Client: The target is a bacterial DUF1499 domain-containing protein. What does its site look like?

Target sequence: MKRMTPEEASTYLGIQHDGGLSPCPEMPNAVCSYFPKDQRHFLEPISFEGTEDSAKERLKAIAASLSGTSLVSEDGPYLHFEFQTFFFKAIDDVEFLIDEEKQMIHFRSASREGYWDMGKNSRRMKKIKDLFQSIQV

Starting binder, a 64-residue minibinder: YVKRVIDEFIEIFGDEEPEIVEKLRRVKKSKNPEKELKKFFRDNRKDLGATEEEVEYLIELLDQ

Co-folded model of the target and the binder:
């Protein structure tokens, strides 16, 4: 398997031509919701009730409660956060794409480089999902 | 350096892995945390769901 460089990883960010998020890299350092056949990286999207704007504000509040996060961009239904860590040299990119019509939030959480992330992208996304689905806003 | 790394690992595993977190806390308090951290990854590989290659990768990173 070939590891990505930070430069190559950044080219996969954003809404793609088909209106969705990019697939995960081959390395065990990412999770995504858009490609259920990629079972090594797949996690279910987040179900929600409400508007795109309410979901975005809730995600922003949750991300702000986590260590090492920065909001990088926000464009309509799309959010991009960077998470920084100390030991792993890579920035983790966490992207959300809110589908108000289907009441789902798709996501992609990937380290820009390296090989194994010790499951940090998966654990982070599961934590965000749990926090999002709690009652408090 | 190594104790800061161990703190990050404790954060990664979090509340979902209390046994792993407790082992990491003991590694942090040991006489030689770096040596014990490498031993921890080798001894607990299967519980971590890691391949031998993944463990060697982390050990390599620790040596940088």
């Amino acid at each position: 398997m070939k590891r990505m460089t930070p430069e190559e990883a950044s080219t996969y960010l954003g809404i793609q031509h088909d209106g969705g998020l990019s697939p995960c890299p081959e390395m065990p350092n990412a999770v995504c919701s858009y490609f259920p056949k990629d079972q090594r990286h797949f996690l279910e999207p987040i179900s929600f009730e409400g508007t795109e704007d309410s979901a975005k504000e809730r995600l922003k509040a949750i991300a702000a409660s986590l260590s090492g996060t920065s909001l990088v961009s926000e464009d309509g239904p799309y959010l991009h956060f960077e998470f920084q860590t100390f030991f792993f040299k890579a920035i983790d990119d966490v992207e959300f794409l809110i589908d108000e019509e289907k009441q789902m939030i798709h996501f992609r959480s990937a380290s820009r480089e390296g090989y194994w992330d010790m499951g940090k992208n998966s654990r982070r996304m599961k934590k965000i999902k749990d926090l999002f689905q709690s009652i408090q806003v | 350096y190594v104790k800061r790394v161990i703190d990050e690992f404790i954060e990664i595993f979090g509340d979902e892995e209390p046994e792993i977190v407790e082992k990491l806390r003991r590694v942090k308090k040991s006489k030689n945390p770096e040596k014990e951290l490498k031993k921890f990854f080798r001894d607990n590989r299967k519980d971590l769901g890691a391949t031998e290659e993944e463990v060697e990768y982390l050990i390599e990173l620790l040596d940088q």

Consultant: Mostly loops. One presents target Phe86, Phe87 and Phe88, another Tyr115, Trp116 and Met118, with Lys120 and Arg123 on a helix nearby. All structures and effects on binding here are computational predictions, not measurements. Each round alters the template, meaning the best binder so far, and is compared with it.

Client: Tell me if p.Leu58Trp compromises binding.

Consultant: Yes, predicted binding is compromised. Binder Leu58, in helix 4, nestles against target Phe88, Trp116 and Met118. With tryptophan, no reliable pose emerges, probably because its rings need too much room.

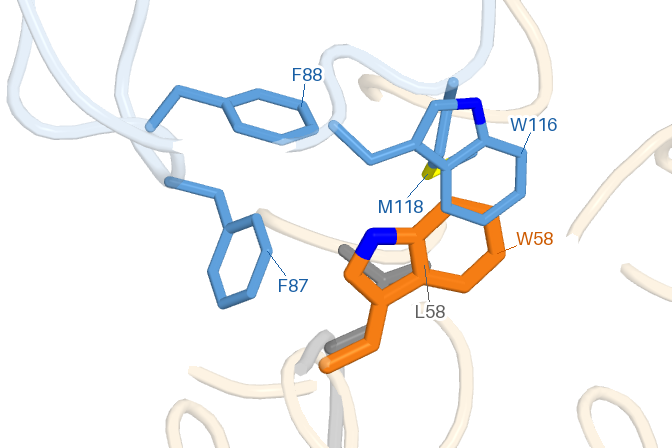
Close-up of p.Leu58Trp with target Phe88, Trp116 and Met118, showing the old side chain gray, the new one orange and target residues blue. Dashes in these pictures mark polar contacts in a single prediction; the text goes by what most predictions agree on, which may be fewer bonds.

Client: How's binding affected by p.Leu62Pro?

Consultant: Negatively, in the prediction. Binder Leu62 rests against target Phe87, whereas the variant cannot be placed confidently. Proline lacks a backbone NH and may distort the end of helix 4.

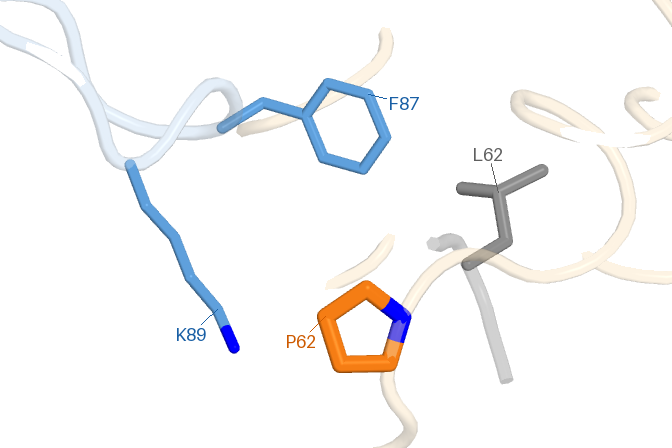
The p.Leu62Pro site with target Phe87 and Lys89.

Client: Is the p.Leu61Ile variant's binding stronger or weaker?

Consultant: Neither; it computes as about equal. Both side chains reach target Phe87 from helix 4, so either hydrophobic shape seems to serve. The template keeps leucine.

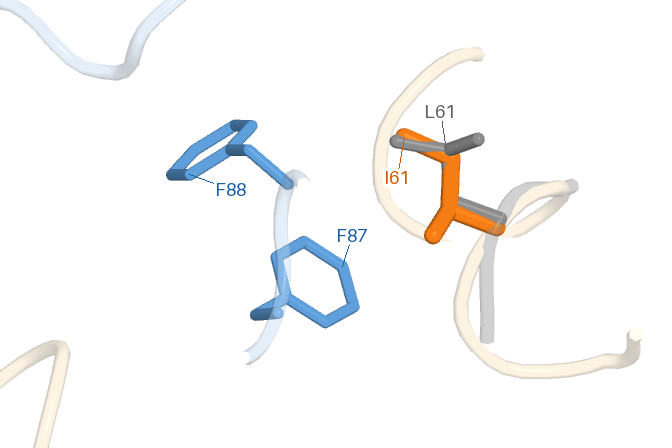
The p.Leu61Ile site with target Phe87 and Phe88.

Client: Tell me if p.Val5Ser compromises binding.

Consultant: It doesn't; predicted binding strengthens, making this the template. In helix 1, valine touches target Phe86 and Phe87, while serine keeps only Phe87. That doesn't explain the gain, though a smaller side chain might ease the fit.

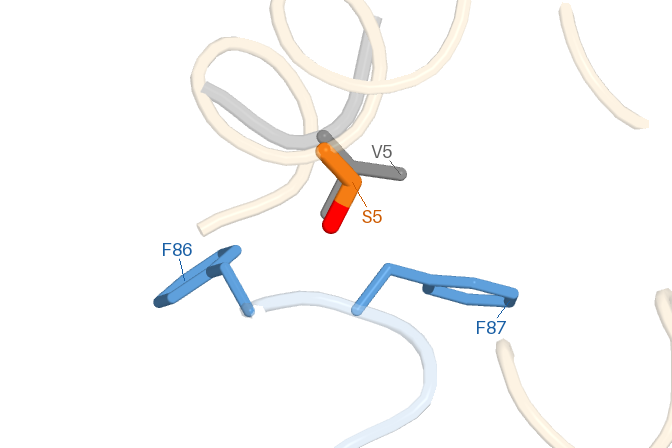
The p.Val5Ser site with target Phe86 and Phe87.

Client: How's binding affected by p.Ile12Arg with p.Ala50Ser?

Consultant: Very negatively, as modelled. Binder Ile12, in helix 1, lies against target Lys120, and the loop residue Ala50 against target Trp116. The variant has no dependable pose. Arginine might repel the lysine, or serine might suit the tryptophan poorly; this round cannot separate them.

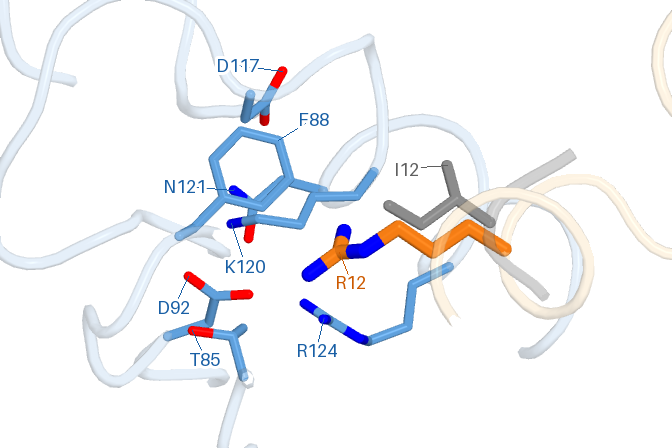
The p.Ile12Arg site with target Phe88, Asp117 and Lys120.

Client: Stronger or weaker binding with p.Glu19Lys?

Consultant: Stronger, by prediction, and it joins the template. Neither side chain at this helix 2 position touches the target consistently, so contacts don't explain why the charge reversal helps.

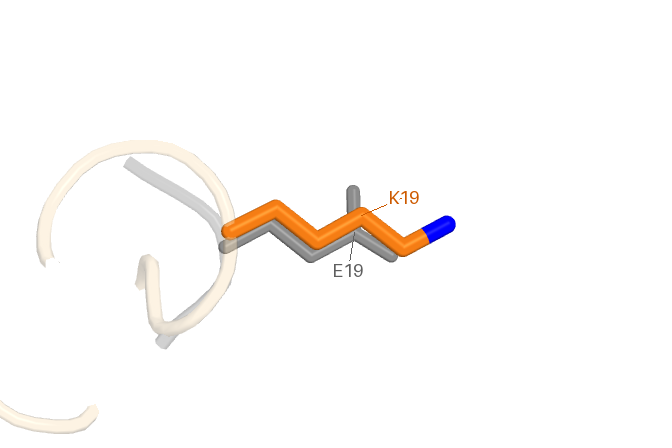
The p.Glu19Lys site, with no target residue close enough to draw.

Client: Tell me if p.Phe13Arg compromises binding.

Consultant: Yes, severely, in the prediction. Binder Phe13, in helix 1, leans on target Met118 and Arg123. Arginine leaves no convincing pose, plausibly because it removes the ring and brings like charges together.

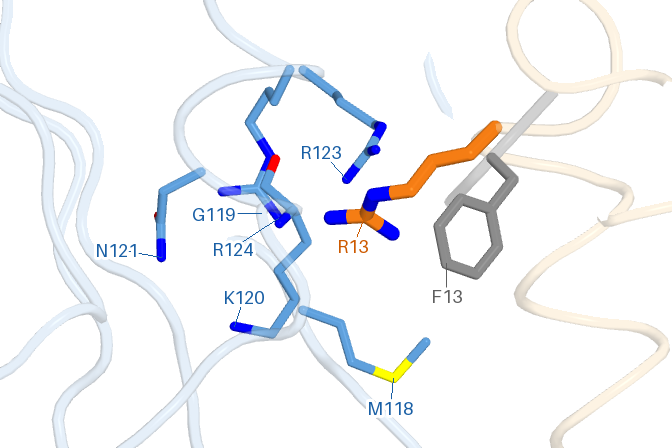
The p.Phe13Arg site with target Met118, Lys120 and Arg123.

Client: How's binding affected by p.Glu8Arg with p.Ile12Leu?

Consultant: Predicted binding falls sharply. Binder Glu8, in helix 1, touches target Thr85 and Phe86 and hydrogen-bonds to the backbone of Phe86 and Phe87; binder Ile12 meets target Lys120. The variant's placement is uncertain. Losing those bonds could explain it, but neither substitution is isolated.

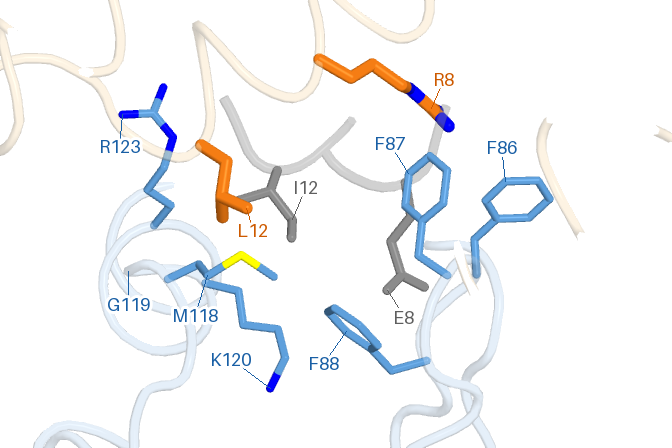
The p.Glu8Arg and p.Ile12Leu sites with target Phe86, Phe87 and Lys120.

Client: Pick the word for the p.Glu54Met variant's binding: stronger or weaker?

Consultant: Stronger, as computed, so it carries forward. Methionine keeps glutamate's contacts from helix 4 to target Tyr115 and Trp116 and adds Pro28, although binder Phe41 loses target Met118. A flexible, nonpolar chain probably suits these rings better than a charge.

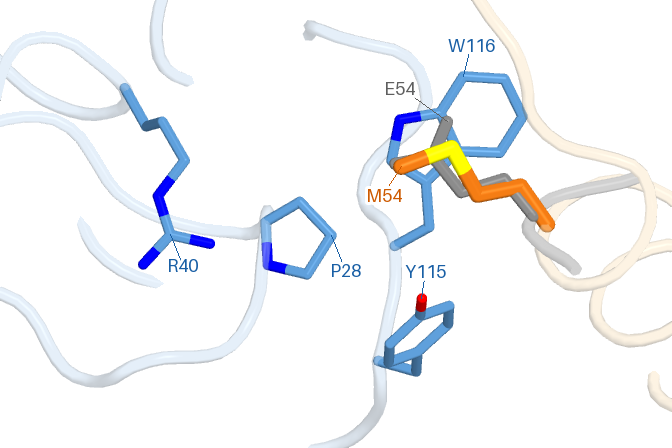
The p.Glu54Met site with target Pro28, Tyr115 and Trp116.

Client: Tell me if p.Glu11Asp compromises binding.

Consultant: No, predicted binding is intact. Binder Glu11, in helix 1, hydrogen-bonds to target Ser67, while the shorter aspartate makes no lasting contact. That bond seems dispensable, but the template is unchanged.

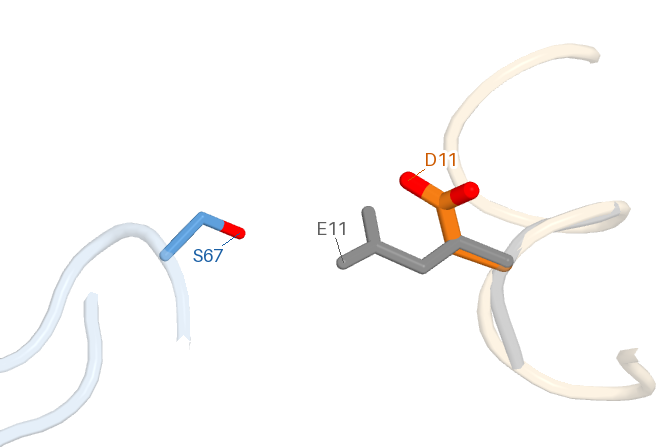
The p.Glu11Asp site with target Ser67.

Client: How's binding affected by p.Phe13Tyr?

Consultant: Negatively, as modelled. Tyrosine keeps phenylalanine's contacts with target Met118 and Arg123. Elsewhere, binder Glu53 and Tyr57 lose their packing against target Met1, and Glu53 loses its hydrogen bond to target Tyr115. The added hydroxyl may shift how the binder sits.

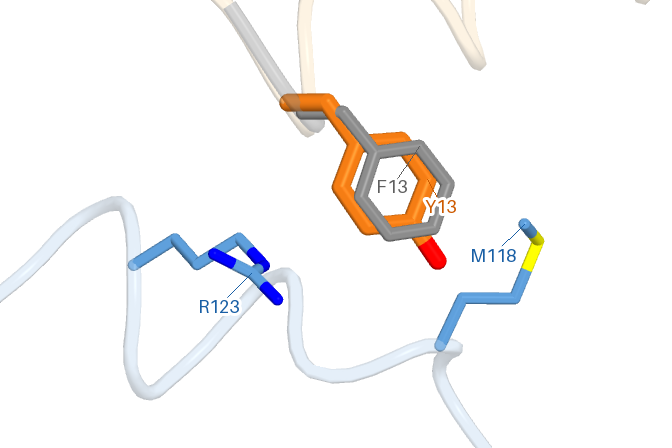
The p.Phe13Tyr site with target Met118 and Arg123.

Client: Stronger or weaker binding with p.Glu8Phe?

Consultant: Much weaker, by prediction, with no trustworthy pose. Phenylalanine might seem a match for this aromatic target loop, but it cannot reproduce glutamate's hydrogen bonds to the backbone there.

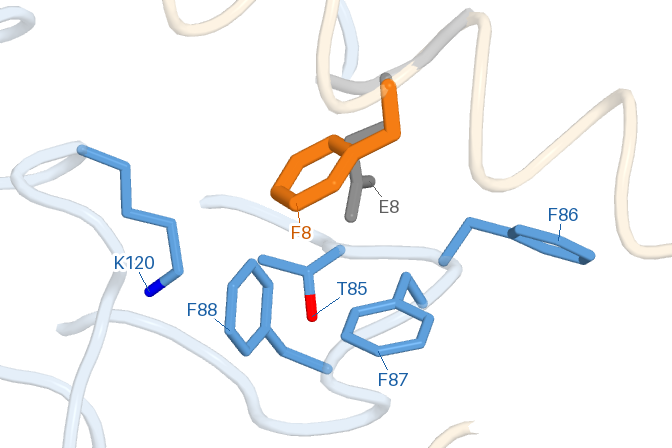
The p.Glu8Phe site with target Thr85, Phe86 and Phe87.

Client: Tell me if p.Arg4Lys compromises binding.

Consultant: No, computed binding holds about level. Both residues lie against target Phe86 from helix 1, suggesting either long, positive side chain will do. Arginine stays.

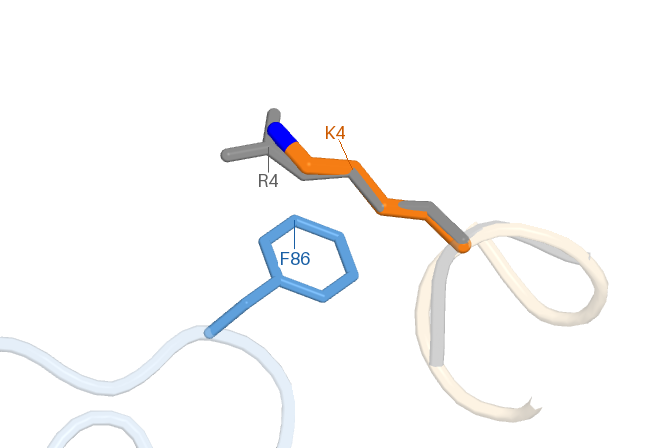
The p.Arg4Lys site with target Phe86.

Client: How's binding affected by p.Phe13Trp?

Consultant: Negatively, in the prediction. Tryptophan still meets target Met118 and Arg123, and binder Ile12 and Phe41 gain contact with Met118. However, binder Glu17 loses its salt bridge to target Arg123, binder Glu11 its bond to target Ser67, and binder Met54 its contact with target Tyr115. The larger ring may displace its neighbors.

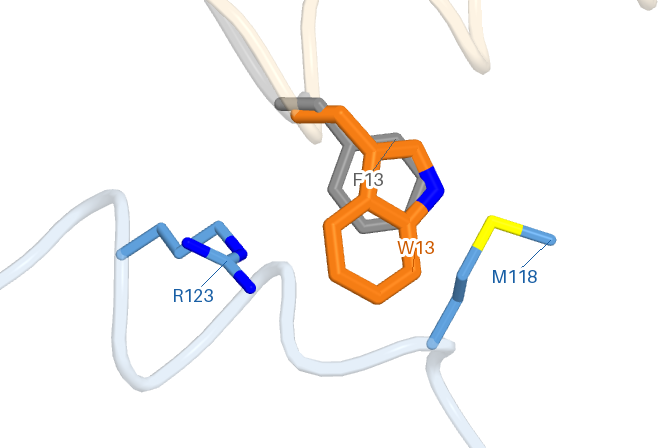
The p.Phe13Trp site with target Met118 and Arg123.

Client: Is the p.Glu8Trp variant's binding stronger or weaker?

Consultant: Far weaker, as modelled, and its pose is unresolved. Tryptophan's ring can donate a hydrogen bond, but the backbone at target Phe86 and Phe87 probably needs an acceptor such as glutamate.

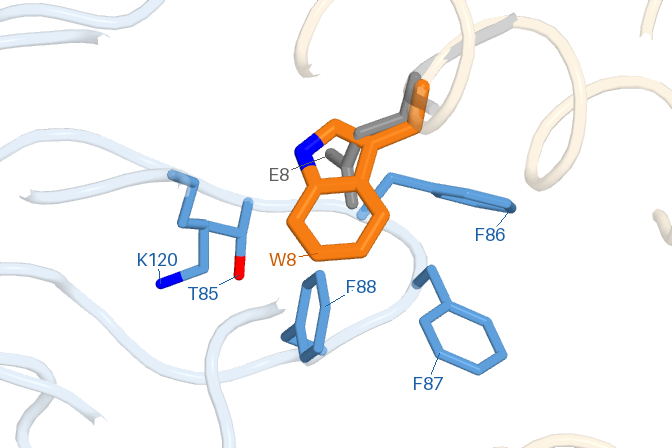
The p.Glu8Trp site with target Thr85, Phe86 and Phe87.

Client: Tell me if p.Glu8Leu with p.Glu53Ile compromises binding.

Consultant: Yes, predicted binding drops steeply, leaving no reliable pose. Binder Glu53, in helix 4, packs against and hydrogen-bonds to target Met1, through that residue's backbone, and Tyr115. Neither replacement can make its glutamate's side-chain bonds, so either could be responsible.

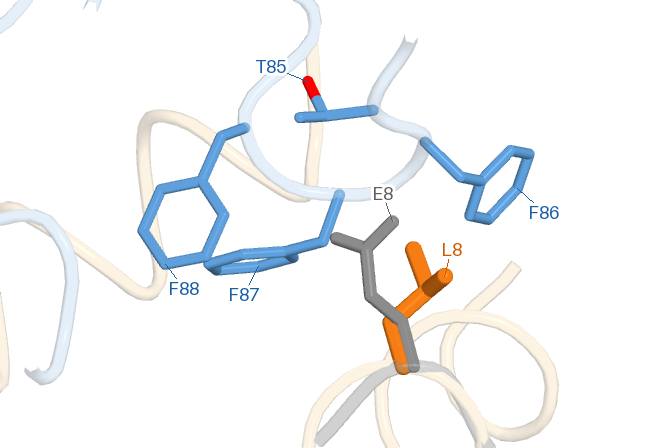
The p.Glu8Leu site with target Thr85, Phe86 and Phe87.

Client: How's binding affected by p.Tyr1Gln with p.Phe9Met?

Consultant: Positively, as computed, and both enter the template. At the binder's tip, glutamine only grazes target Phe86, where tyrosine packed. Methionine keeps phenylalanine's contacts from helix 1 to target Phe87 and Met118. Binder Ile12 and Leu61 gain target Phe88, and binder Leu58 gains target Phe87. A pliable methionine may let them settle closer, but neither substitution can be credited alone.

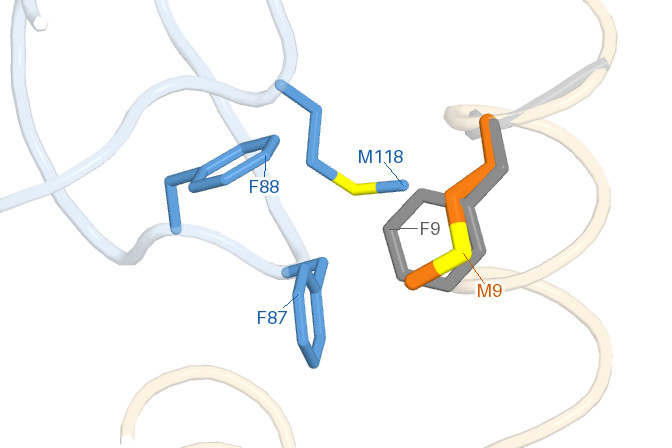
The p.Phe9Met site with target Phe87, Phe88 and Met118.

Client: Stronger or weaker binding with p.Glu8Leu alone?

Consultant: Much weaker, by prediction. Glutamate's grip on the target's Phe86 and Phe87 backbone gives way to an uncertain pose. Leucine suffices for a large loss even with binder Glu53 intact, which suggests missing hydrogen bonds matter beyond any excess bulk.

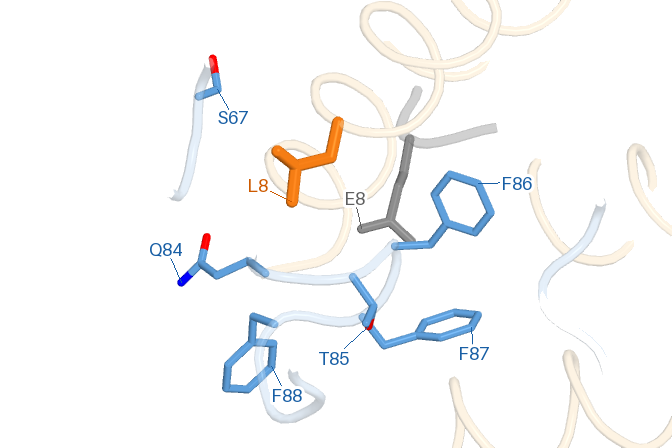
The p.Glu8Leu site with target Thr85, Phe86, Phe87 and Phe88.

Client: Tell me if p.Phe13Tyr compromises binding on the present template.

Consultant: No, predicted binding is about the same, and phenylalanine stays. Tyrosine retains target Met118 and Arg123. Binder Glu16 gains a salt bridge to Arg123, while binder Met54 loses target Tyr115. Given the earlier result, tyrosine's cost seems to depend on the surrounding sequence.

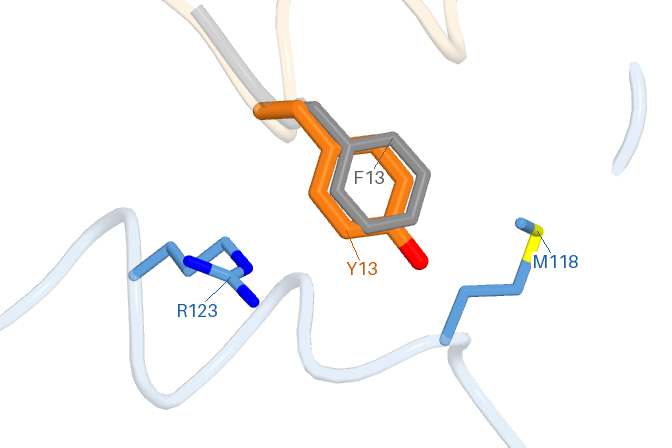
The p.Phe13Tyr site with target Met118 and Arg123.

Client: Which design is best overall?

Consultant: The one carrying p.Tyr1Gln, p.Val5Ser, p.Phe9Met, p.Glu19Lys and p.Glu54Met. Its predicted binding is far better than the starting binder's, with a confidently modelled interface.

Final binder: QVKRSIDEMIEIFGDEEPKIVEKLRRVKKSKNPEKELKKFFRDNRKDLGATEEMVEYLIELLDQ

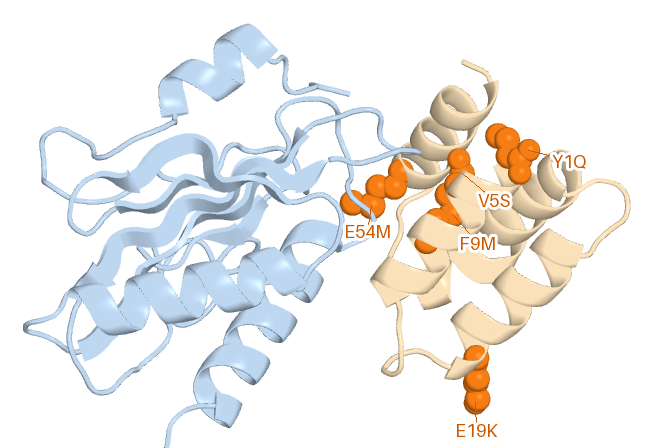
The whole final complex, with the target pale blue, the binder pale orange and side chains differing from the start as orange spheres.

Client: What does this target want from a binder?

Consultant: The predictions favor nonpolar packing from helices 1 and 4 around a polar anchor: binder Glu8, bonded to the backbone of target Phe86 and Phe87. They favor phenylalanine at binder position 13 against target Met118 and Arg123, with tyrosine sometimes tolerated, and methionine at 54 against target Pro28, Tyr115 and Trp116. Leucines suit binder positions 58 and 62 beside target Phe87, with leucine or isoleucine at 61. Binder Glu53 and Tyr57 also hold target Met1 and Tyr115, though neither is changed alone.

Serine at binder position 5 and lysine at 19 are favored for unclear reasons, and Gln1 and Met9 as a pair. Positions 4 and 11 accept the conservative swaps tried. The predictions argue against hydrophobic replacements for Glu8, arginine or tryptophan at 13, tryptophan at 58 and proline at 62. Arginine at 8 or 12 is also suspect, though each appears only alongside another substitution.